# Fitting a minibinder to a charged site on a bacterial protein

The chemical problem at this site is that much of it is comfortable in water. Its loops display arginine, lysine, histidine, glutamine and exposed backbone, while the adjoining helices offer only a little hydrophobic surface in proline and valine. A binder has to replace the water it displaces from all those polar groups.

The target is a bacterial nucleotide modification associated domain-containing protein, and the binder is a helical miniprotein of 77 residues. All structures and binding outcomes here are computed predictions, not laboratory measurements.

Target sequence: MAARVFSYIVRYDFGFAPNPFEGFCTIATCKPQIRGAAAVGDWIVGTGSSQKGLAGHLVYAMQVEEVLTFDKYWEDPRFARKIPTDGGAVKRAYGDNIYRHADDGTWLQADSRHSLAGGLPNPGHIEVDTSVDAVLVSRNFSYFGGNGPVVPASLRNDFGVDLVHERQGHRCRFPKPLVESAVKWFDELDKGLLGRPADW

Starting binder: QRYSARTIARVLRRLDRQGRLLRNQRAAYRYALRKYRRAAAAGQLRARRAALDAEFNQLLDDNFDEDEMEVIDELAR

Predicted starting complex, target first:
């Protein structure tokens, strides 16, 4: 099956969604539509908000390597440091590993960016986030935050569709030649955590 | 451009009644609508307008692809 590209504007960049820390770029909260639709091999591409002066700049690109349930993500030692903690580094406060089932099958939410005041569970965020039980995981990513390169003009103009989706929602229908050229560009980028979240 | 919470709620109510919302879309709509209704019952719609507009527009960003957004845009006219 041919890889797809999912492109959207990152309006809030705290390192929560996406969370690029601890050697993996993950999407475990927000974006339930993308989390439910993306498969292993697909690319997720976030570009900057015009409101932050980052229009046309790449925030991050990741190739999905694993799709986990929340329970599997919670229990996997690789992601233990993505469970949020308070009083440490900012990146730890924005950990995205926050959902698992209790023994009775109800969802538990860790104290996190999605909690209510006082760290209380937020039923609304729980319902929305867990409406799709999928966490996207990648080691093959480039995260720039507020310091990303401008998306090449060829990827915006040469294929009849703009890679940068400057509208609400996301775009996931792209011509195959565009996808191939975009992936070639992503493969040329340095990998890993290359900048800091724009909203820090 | 962004729509008001009232416009988005009107459109999503129509889609919900027609059975045209996916599980995540319906969950997000119900969450945002509960906040809207709570504000209305408390007489706080005017005071909370910007926050409610932001919530409803974030709902669209997170839960709709390009084809679904065209339907939203069409019904919002």
């Amino acid at each position: 099956m041919a890889a797809r590209v999912f492109s959207y504007i990152v309006r809030y960049d705290f390192g929560f969604a996406p969370n690029p820390f601890e050697g993996f770029c993950t999407i475990a909260t927000c974006k339930p539509q993308i989390r439910g639709a993306a498969a292993v091999g697909d690319w997720i591409v976030g570009t900057g908000s015009s409101q932050k002066g980052l229009a046309g700049h790449l925030v991050y690109a990741m190739q999905v390597e694993e799709v986990l349930t929340f329970d599997k993500y919670w229990e996997d030692p690789r992601f233990a440091r993505k469970i949020p903690t308070d009083g440490g580094a900012v990146k730890r406060a924005y950990g995205d590993n926050i959902y698992r089932h209790a023994d009775d099958g109800t969802w538990l939410q860790a104290d996190s960016r999605h909690s209510l005041a006082g760290g209380l569970p937020n039923p609304g965020h729980i319902e929305v986030d867990t409406s799709v039980d999928a966490v996207l995981v990648s080691r093959n990513f480039s995260y720039f935050g507020g310091n990303g390169p401008v998306v090449p003009a060829s990827l915006r103009n040469d294929f009849g569709v703009d890679l940068v989706h400057e509208r609400q929602g996301h775009r996931c229908r792209f011509p195959k030649p565009l996808v191939e050229s975009a992936v070639k560009w992503f493969d040329e980028l340095d990998k890993g955590l290359l900048g800091r979240p724009a909203d820090w | 451009q962004r729509y008001s919470a009232r416009t988005i709620a009107r459109v999503l109510r129509r889609l919900d009644r027609q059975g045209r919302l996916l599980r995540n879309q319906r969950a997000a709509y119900r969450y945002a609508l509960r906040k809207y209704r709570r504000a209305a019952a408390a007489g706080q719609l005017r005071a909370r307008r910007a926050a409610l507009d932001a919530e409803f527009n974030q709902l669209l960003d997170d839960n709709f692809d390009e084809d679904e957004m065209e339907v939203i845009d069409e019904l919002a006219r």

In the starting model, the binder's helix 2 lies against the target's helices, while helices 3 and 4 and their connecting loop face the target's basic loops. Each mutant is built on the current lead, initially this design, and compared with it.

## 1. Binder Asn24 and Asp65

Leucine in place of Asn24, with glutamine in place of Asp65, greatly decreases predicted affinity. In the lead, Asn24 on helix 2 rests against target Pro32 and Val132 and hydrogen-bonds to Gln33, while the loop residue Asp65 lies against target His170. The mutant cannot be placed reliably. Leucine lacks the hydrogen-bonding amide and glutamine lacks the charge, so either could be responsible.

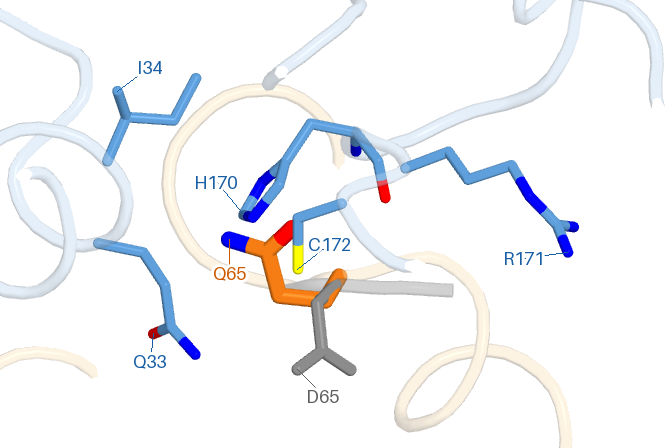
Glutamine (orange) in place of Asp65 (gray), laid onto the earlier design's pose, with target residues including Gln33, His170 and Arg171 in blue. In every panel, a dashed line is a polar contact in that particular model; the text follows the consensus of the predictions, so the two can differ.

## 2. Binder Asp61 and Met69

Glycine in place of Asp61, with tryptophan in place of Met69, leaves the predicted hold on the target far looser. Asp61 on helix 3 forms a salt bridge with target Arg11 and hydrogen bonds with Lys31 and the Gly169 backbone; Met69 on helix 4 leans on target Gln168. No dependable binding mode emerges. Glycine removes the carboxylate and tends to destabilize helices, while tryptophan adds bulk, and these effects cannot be separated.

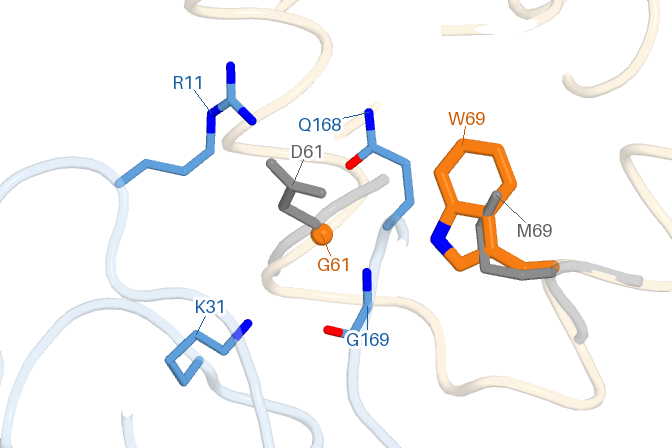
Glycine in place of Asp61 and tryptophan in place of Met69, with target Arg11, Lys31, Gln168 and Gly169.

## 3. Binder Ala27 and Asp65

With histidine in place of Ala27 and tyrosine in place of Asp65, computed affinity is sharply down. Ala27 on helix 2 sits against target Glu127, and Asp65 against target His170. Both give way to rings, and the mutant's position on the target becomes uncertain. Crowding or the lost negative charge could explain this.

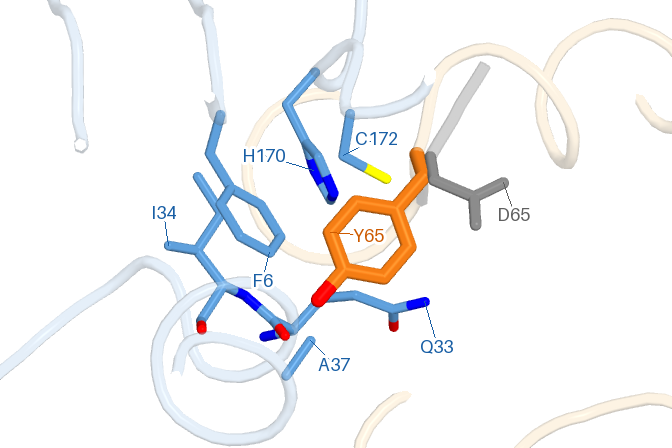
Tyrosine in place of Asp65, laid onto the earlier design's pose, near target Gln33, Ile34, His170 and Cys172.

## 4. Binder Ala27 and Phe64

Compared with the current lead, the mutant with glycine in place of Ala27 and isoleucine in place of Phe64 shows a loss of predicted affinity. Ile64 keeps the loop's backbone hydrogen bonding to target His170, but Gly27 only grazes target Glu127. Although new hydrogen bonds form elsewhere, binder Tyr31 loses target Asn122 and Val128, and binder Asn24 leaves Pro32. Helix 2 may be seated less well, though either mutation could contribute.

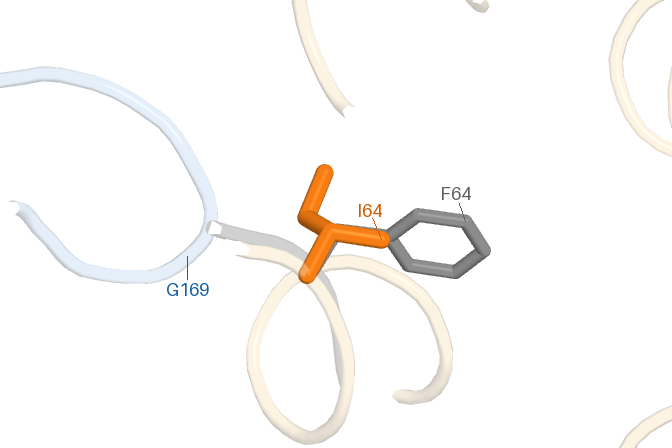
Isoleucine in place of Phe64, beside target Gly169.

## 5. Binder Asp67

Against the current lead, glutamate in place of Asp67 is predicted to win on binding. Aspartate at this helix 4 position already forms a salt bridge with target Arg173. Glutamate keeps the bridge and also lies along the arginine, and binder Asp65 gains its own bridge to Arg173. The extra methylene probably lets the acids gather more comfortably around that charge. This mutant becomes the current lead.

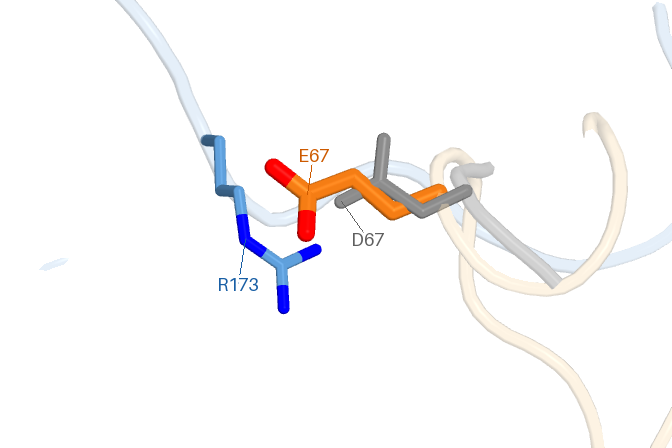
Glutamate in place of Asp67, with target Arg173.

## 6. Binder Glu66

The mutant with alanine in place of Glu66 is predicted to associate far less readily than the current lead. Glu66, at the start of helix 4, hydrogen-bonds to the backbone of target Cys172 and Arg173 and pairs with the Arg173 charge. Alanine loses these interactions, keeping the main-chain bond to His170 and contact with Arg171. The bridge from binder Asp65 also goes, suggesting that the Glu66 carboxylate anchors its neighbors.

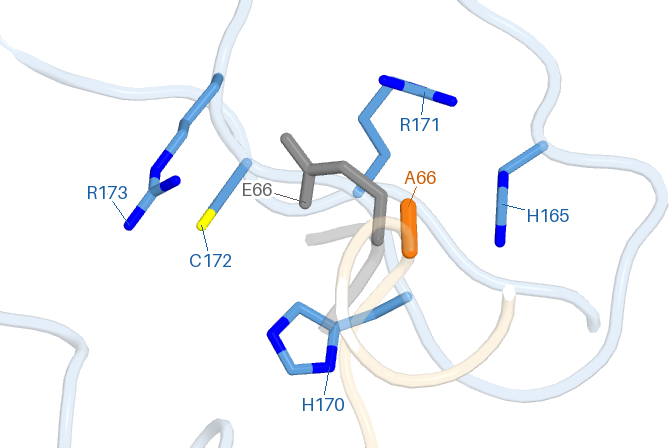
Alanine in place of Glu66, with target His165 and the stretch from His170 to Arg173.

## 7. Binder Glu67 and Asp73

Serine in place of Glu67, with histidine in place of Asp73, greatly decreases modelled affinity. In the lead, these helix 4 acids form salt bridges with target Arg173 and Arg167, respectively. The mutant has no trustworthy placement. Withdrawing negative charge from a basic surface is a plausible cause, but the share of each mutation is unknown.

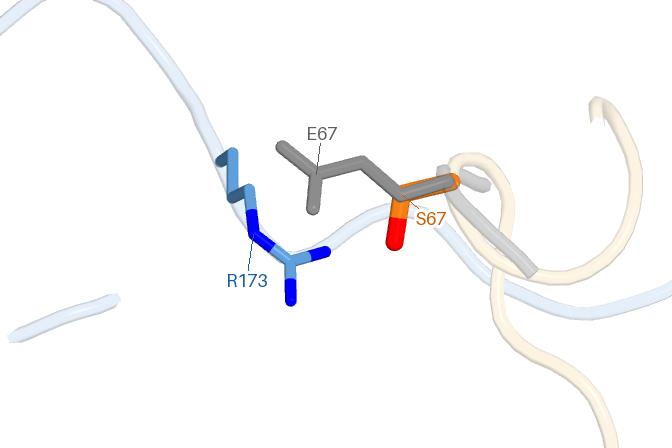
Serine in place of Glu67, laid onto the earlier design's pose, with target Arg173.

## 8. Binder Arg48 and Phe64

Glutamate in place of Arg48, with tyrosine in place of Phe64, leaves the predicted hold tighter. Position 48 on helix 3 has no persistent target contact before or after, and Tyr64 bonds through the backbone to target His170 just as phenylalanine does. Elsewhere, binder Arg30 gains a salt bridge with target Glu127. Local contacts do not explain the gain, although a less positive binder may suit this basic site. Both mutations enter the current lead.

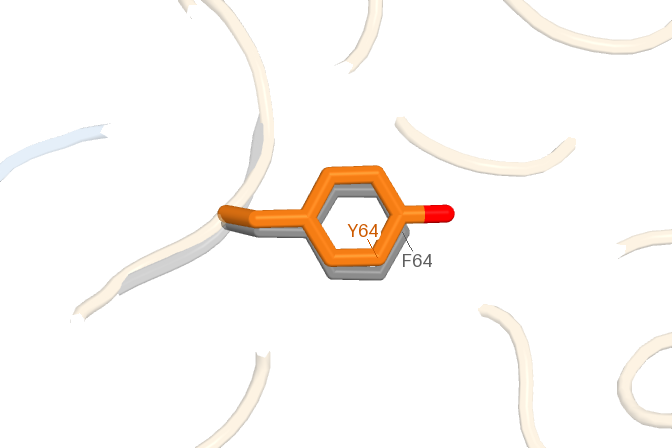
Tyrosine in place of Phe64, with no target residue close enough to be drawn.

## 9. Binder Asn63 and Glu68

With valine in place of Asn63 and tyrosine in place of Glu68, computed affinity falls steeply. In the lead, Asn63 at the end of helix 3 only brushes target Pro32 and Gln33, while Glu68 on helix 4 hydrogen-bonds to Gln33. The model cannot settle on a bound arrangement. Branched valine may suit the helix end poorly, or the loss of Glu68's carboxylate may matter more.

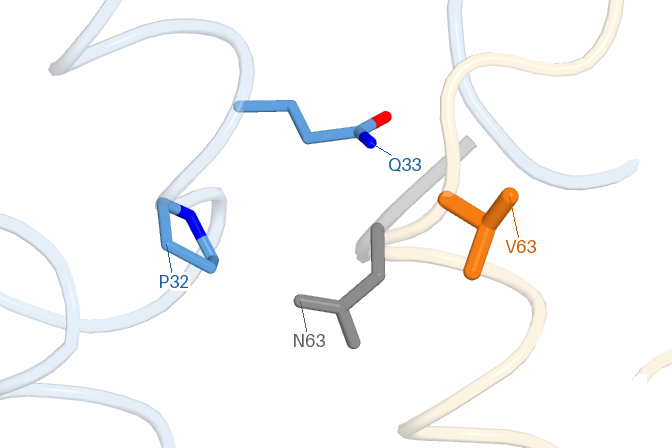
Valine in place of Asn63, near target Pro32 and Gln33.

## 10. Binder Gln1

Compared with the current lead, the mutant with methionine in place of Gln1 shows essentially no change in predicted affinity. Either residue at this terminus makes only glancing contact with target Gln168. The bridge from binder Arg30 to target Glu127 disappears at no evident cost, which suggests it contributes little. The mutation is not kept.

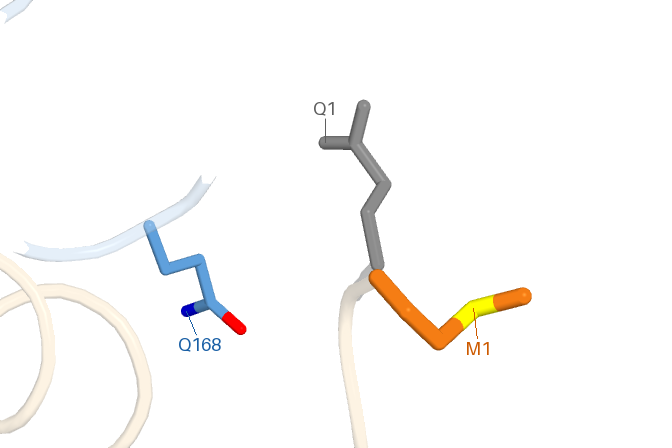
Methionine in place of Gln1, near target Gln168.

## 11. Binder Asn24 and Glu67

Against the current lead, histidine in place of Asn24 with aspartate in place of Glu67 is predicted to lose heavily. His24 preserves the contacts with target Pro32, Gln33 and Val132. Asp67 keeps its bridge to target Arg173 but no longer lies along it, and the binder's Arg30 bridge is lost. Undoing the favorable mutation from mutant 5 probably explains part of the drop; histidine may add a cost that the contacts do not reveal.

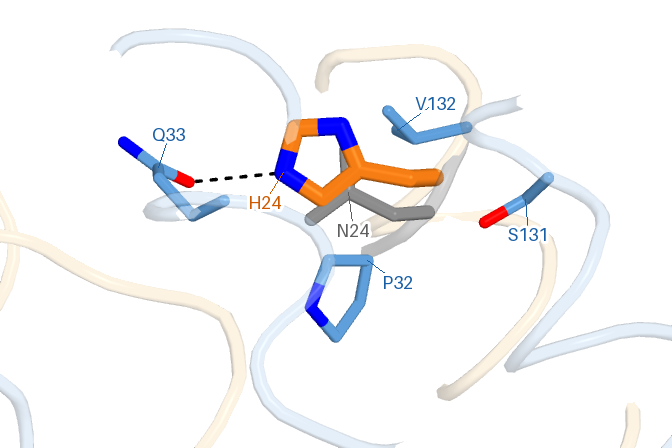
Histidine in place of Asn24, with target Pro32, Gln33, Ser131 and Val132.

## 12. Binder Tyr31 and Met69

The mutant with phenylalanine in place of Tyr31 and tryptophan in place of Met69 is predicted to associate much less readily. On helix 2, Phe31 extends tyrosine's contact with target Gly124 to His125 and Val128, and Trp69 still meets target Gln168. These contacts do not account for the loss. Trp69 also appears in mutant 2, which casts suspicion on its bulk, but it is never tested alone.

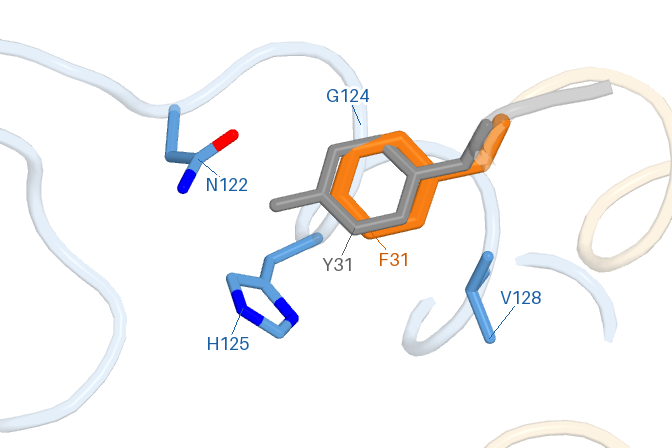
Phenylalanine in place of Tyr31, with target Asn122, Gly124, His125 and Val128.

## 13. Binder Leu22 and Arg34

Lysine in place of Leu22, with phenylalanine in place of Arg34, increases predicted affinity. Loop position 22 only skims target Gln33 with either side chain. Position 34 on helix 2 has no lasting target contact in the lead or the mutant. Nearby, however, binder Tyr31 gains a hydrogen bond to target Asn122 and settles against His125 and Val128. The benefit may therefore be indirect, through a better-seated helix 2. Both mutations join the current lead.

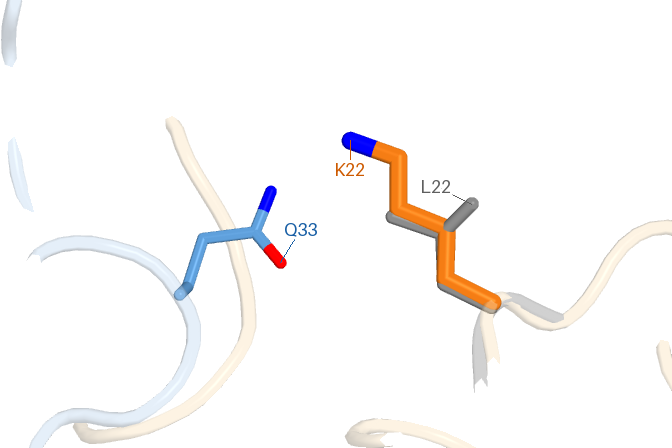
Lysine in place of Leu22, near target Gln33.

## 14. Binder Asp61

Asparagine in place of Asp61 leaves the modelled hold far looser. The amide is nearly the same shape as the acid: the residue stays against target Arg11, keeps its hydrogen bonds to Lys31 and Gly169, and adds contact with Gln168. What disappears is the salt bridge to Arg11. This clean comparison suggests that the charge itself matters here.

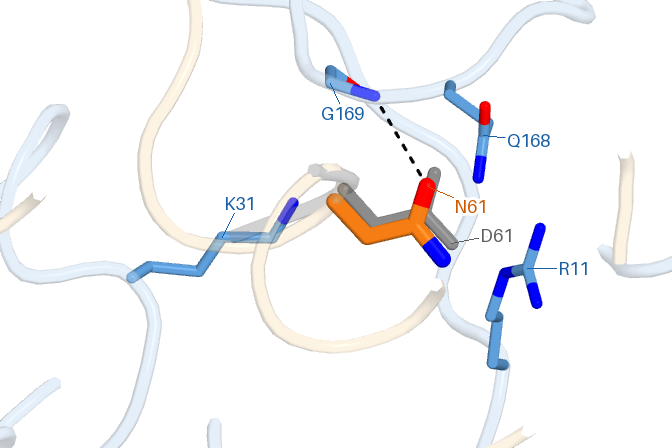
Asparagine in place of Asp61, with target Arg11, Lys31, Gln168 and Gly169.

## 15. Binder Arg2 and Asp61

With asparagine in place of both Arg2 and Asp61, computed affinity is far down. Position 2, in the terminal loop, remains at the fringe of target Gln168. Asn61 keeps its hydrogen bonds but loses both the bridge and its close contact with target Arg11. Mutant 14 shows that Asn61 alone can cause a large predicted loss, and removing a positive charge elsewhere does not rescue it.

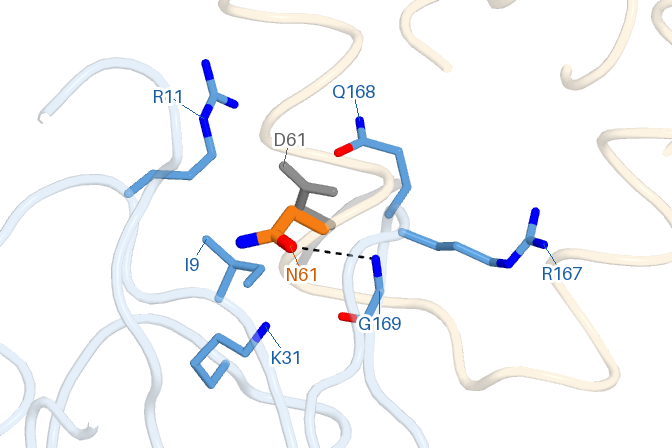
Asparagine in place of Asp61, with target residues including Arg11, Lys31, Gln168 and Gly169.

## 16. Binder Glu67

Compared with the current lead, the mutant with lysine in place of Glu67 shows a large loss of predicted affinity. Glutamate lies along target Arg173 and pairs with its charge; with lysine, no reliable complex is obtained. Repulsion from that arginine is the natural inference, since lysine offers a long side chain with the opposite charge.

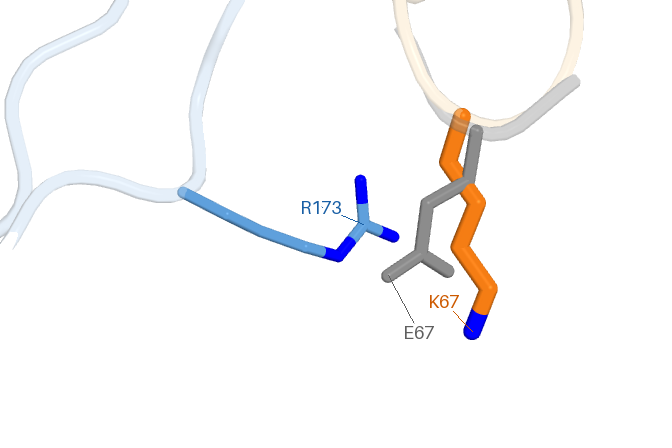
Lysine in place of Glu67, laid onto the earlier design's pose, with target Arg173.

## 17. Binder Lys22 and Glu66

Against the current lead, arginine in place of Lys22 with isoleucine in place of Glu66 is predicted to lose by a wide margin. Arg22, like lysine, scarcely reaches target Gln33. Ile66 nestles against target His165, Arg167 and Arg171, but gives up the side-chain bonds to Cys172 and Arg173, and binder Asp65 again loses its bridge. The resemblance to mutant 6 points to position 66, where added nonpolar contact seems unable to replace a carboxylate.

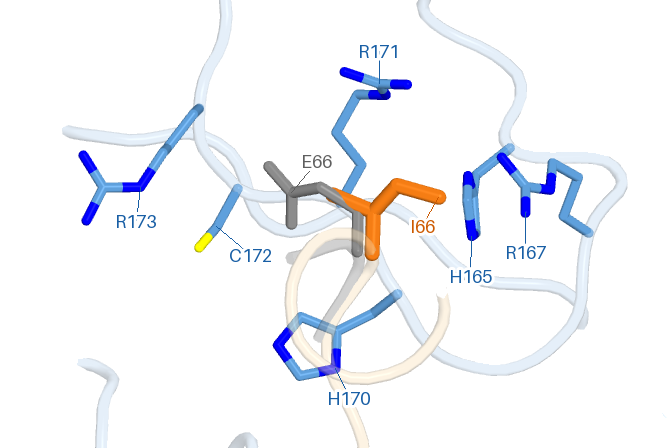
Isoleucine in place of Glu66, with target residues including His165, Arg167, Arg171 and Arg173.

## 18. Binder Asp65

The mutant with glutamate in place of Asp65 is predicted to associate far less readily than the current lead. Glu65 retains the contact with target His170 and the bridge to Arg173. Its neighbor Glu66, however, loses its hydrogen bonds to the backbone of target Cys172 and Arg173, along with its close fit against that arginine. The longer side chain appears to disturb this anchor, even though the charge is unchanged.

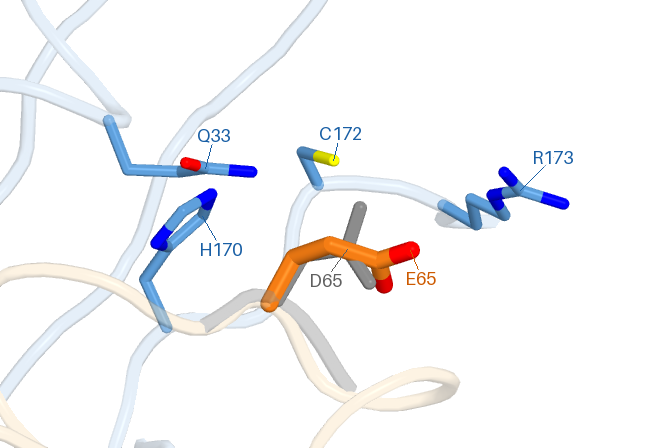
Glutamate in place of Asp65, with target Gln33, His170, Cys172 and Arg173.

## The final design

The best design overall is mutant 13, with far better predicted binding than the start and a confidently modelled interface. It carries lysine in place of Leu22, phenylalanine in place of Arg34, glutamate in place of Arg48, tyrosine in place of Phe64 and glutamate in place of Asp67.

Final binder: QRYSARTIARVLRRLDRQGRLKRNQRAAYRYALFKYRRAAAAGQLRAERAALDAEFNQLLDDNYDEEEMEVIDELAR

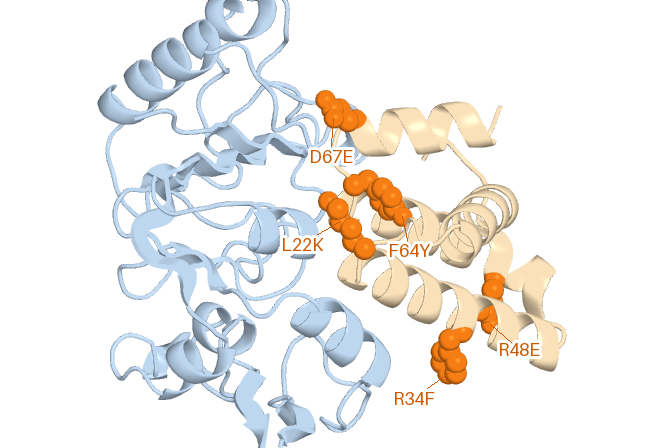
The whole final complex, with the target pale blue, the binder pale orange and side chains that differ from the start as orange spheres.

## What this target wants from a binder

The predictions favor precisely placed acids facing the target's basic loops. Binder Asp61 pairs with target Arg11, and binder Asp65, Glu66 and Glu67 surround target Arg173, with Glu66 also gripping the target backbone. Length matters as well as charge: aspartate is preferred at 65 and glutamate at 67.

The rest of the modelled interface rests on less direct evidence. Binder Tyr64 bonds through its backbone to target His170, Asp62 pairs with target Lys31, and Asn57, Leu60 and Met69 meet target Gln168. Binder Asn24 and Glu68 supply polar partners for target Gln33. On helix 2, small alanines at 27 and 28 and the ring of Tyr31 cover the target helix around Val128.

The predictions argue against neutralizing binder position 61, putting a nonpolar residue at 66, lengthening 65 or reversing the charge at 67. Tryptophan at 69 and departures from Asn24 or Ala27 also warrant caution, though they appear only alongside other mutations. Keeping a mutated residue's own contacts is no guarantee, because its neighbors must keep theirs too.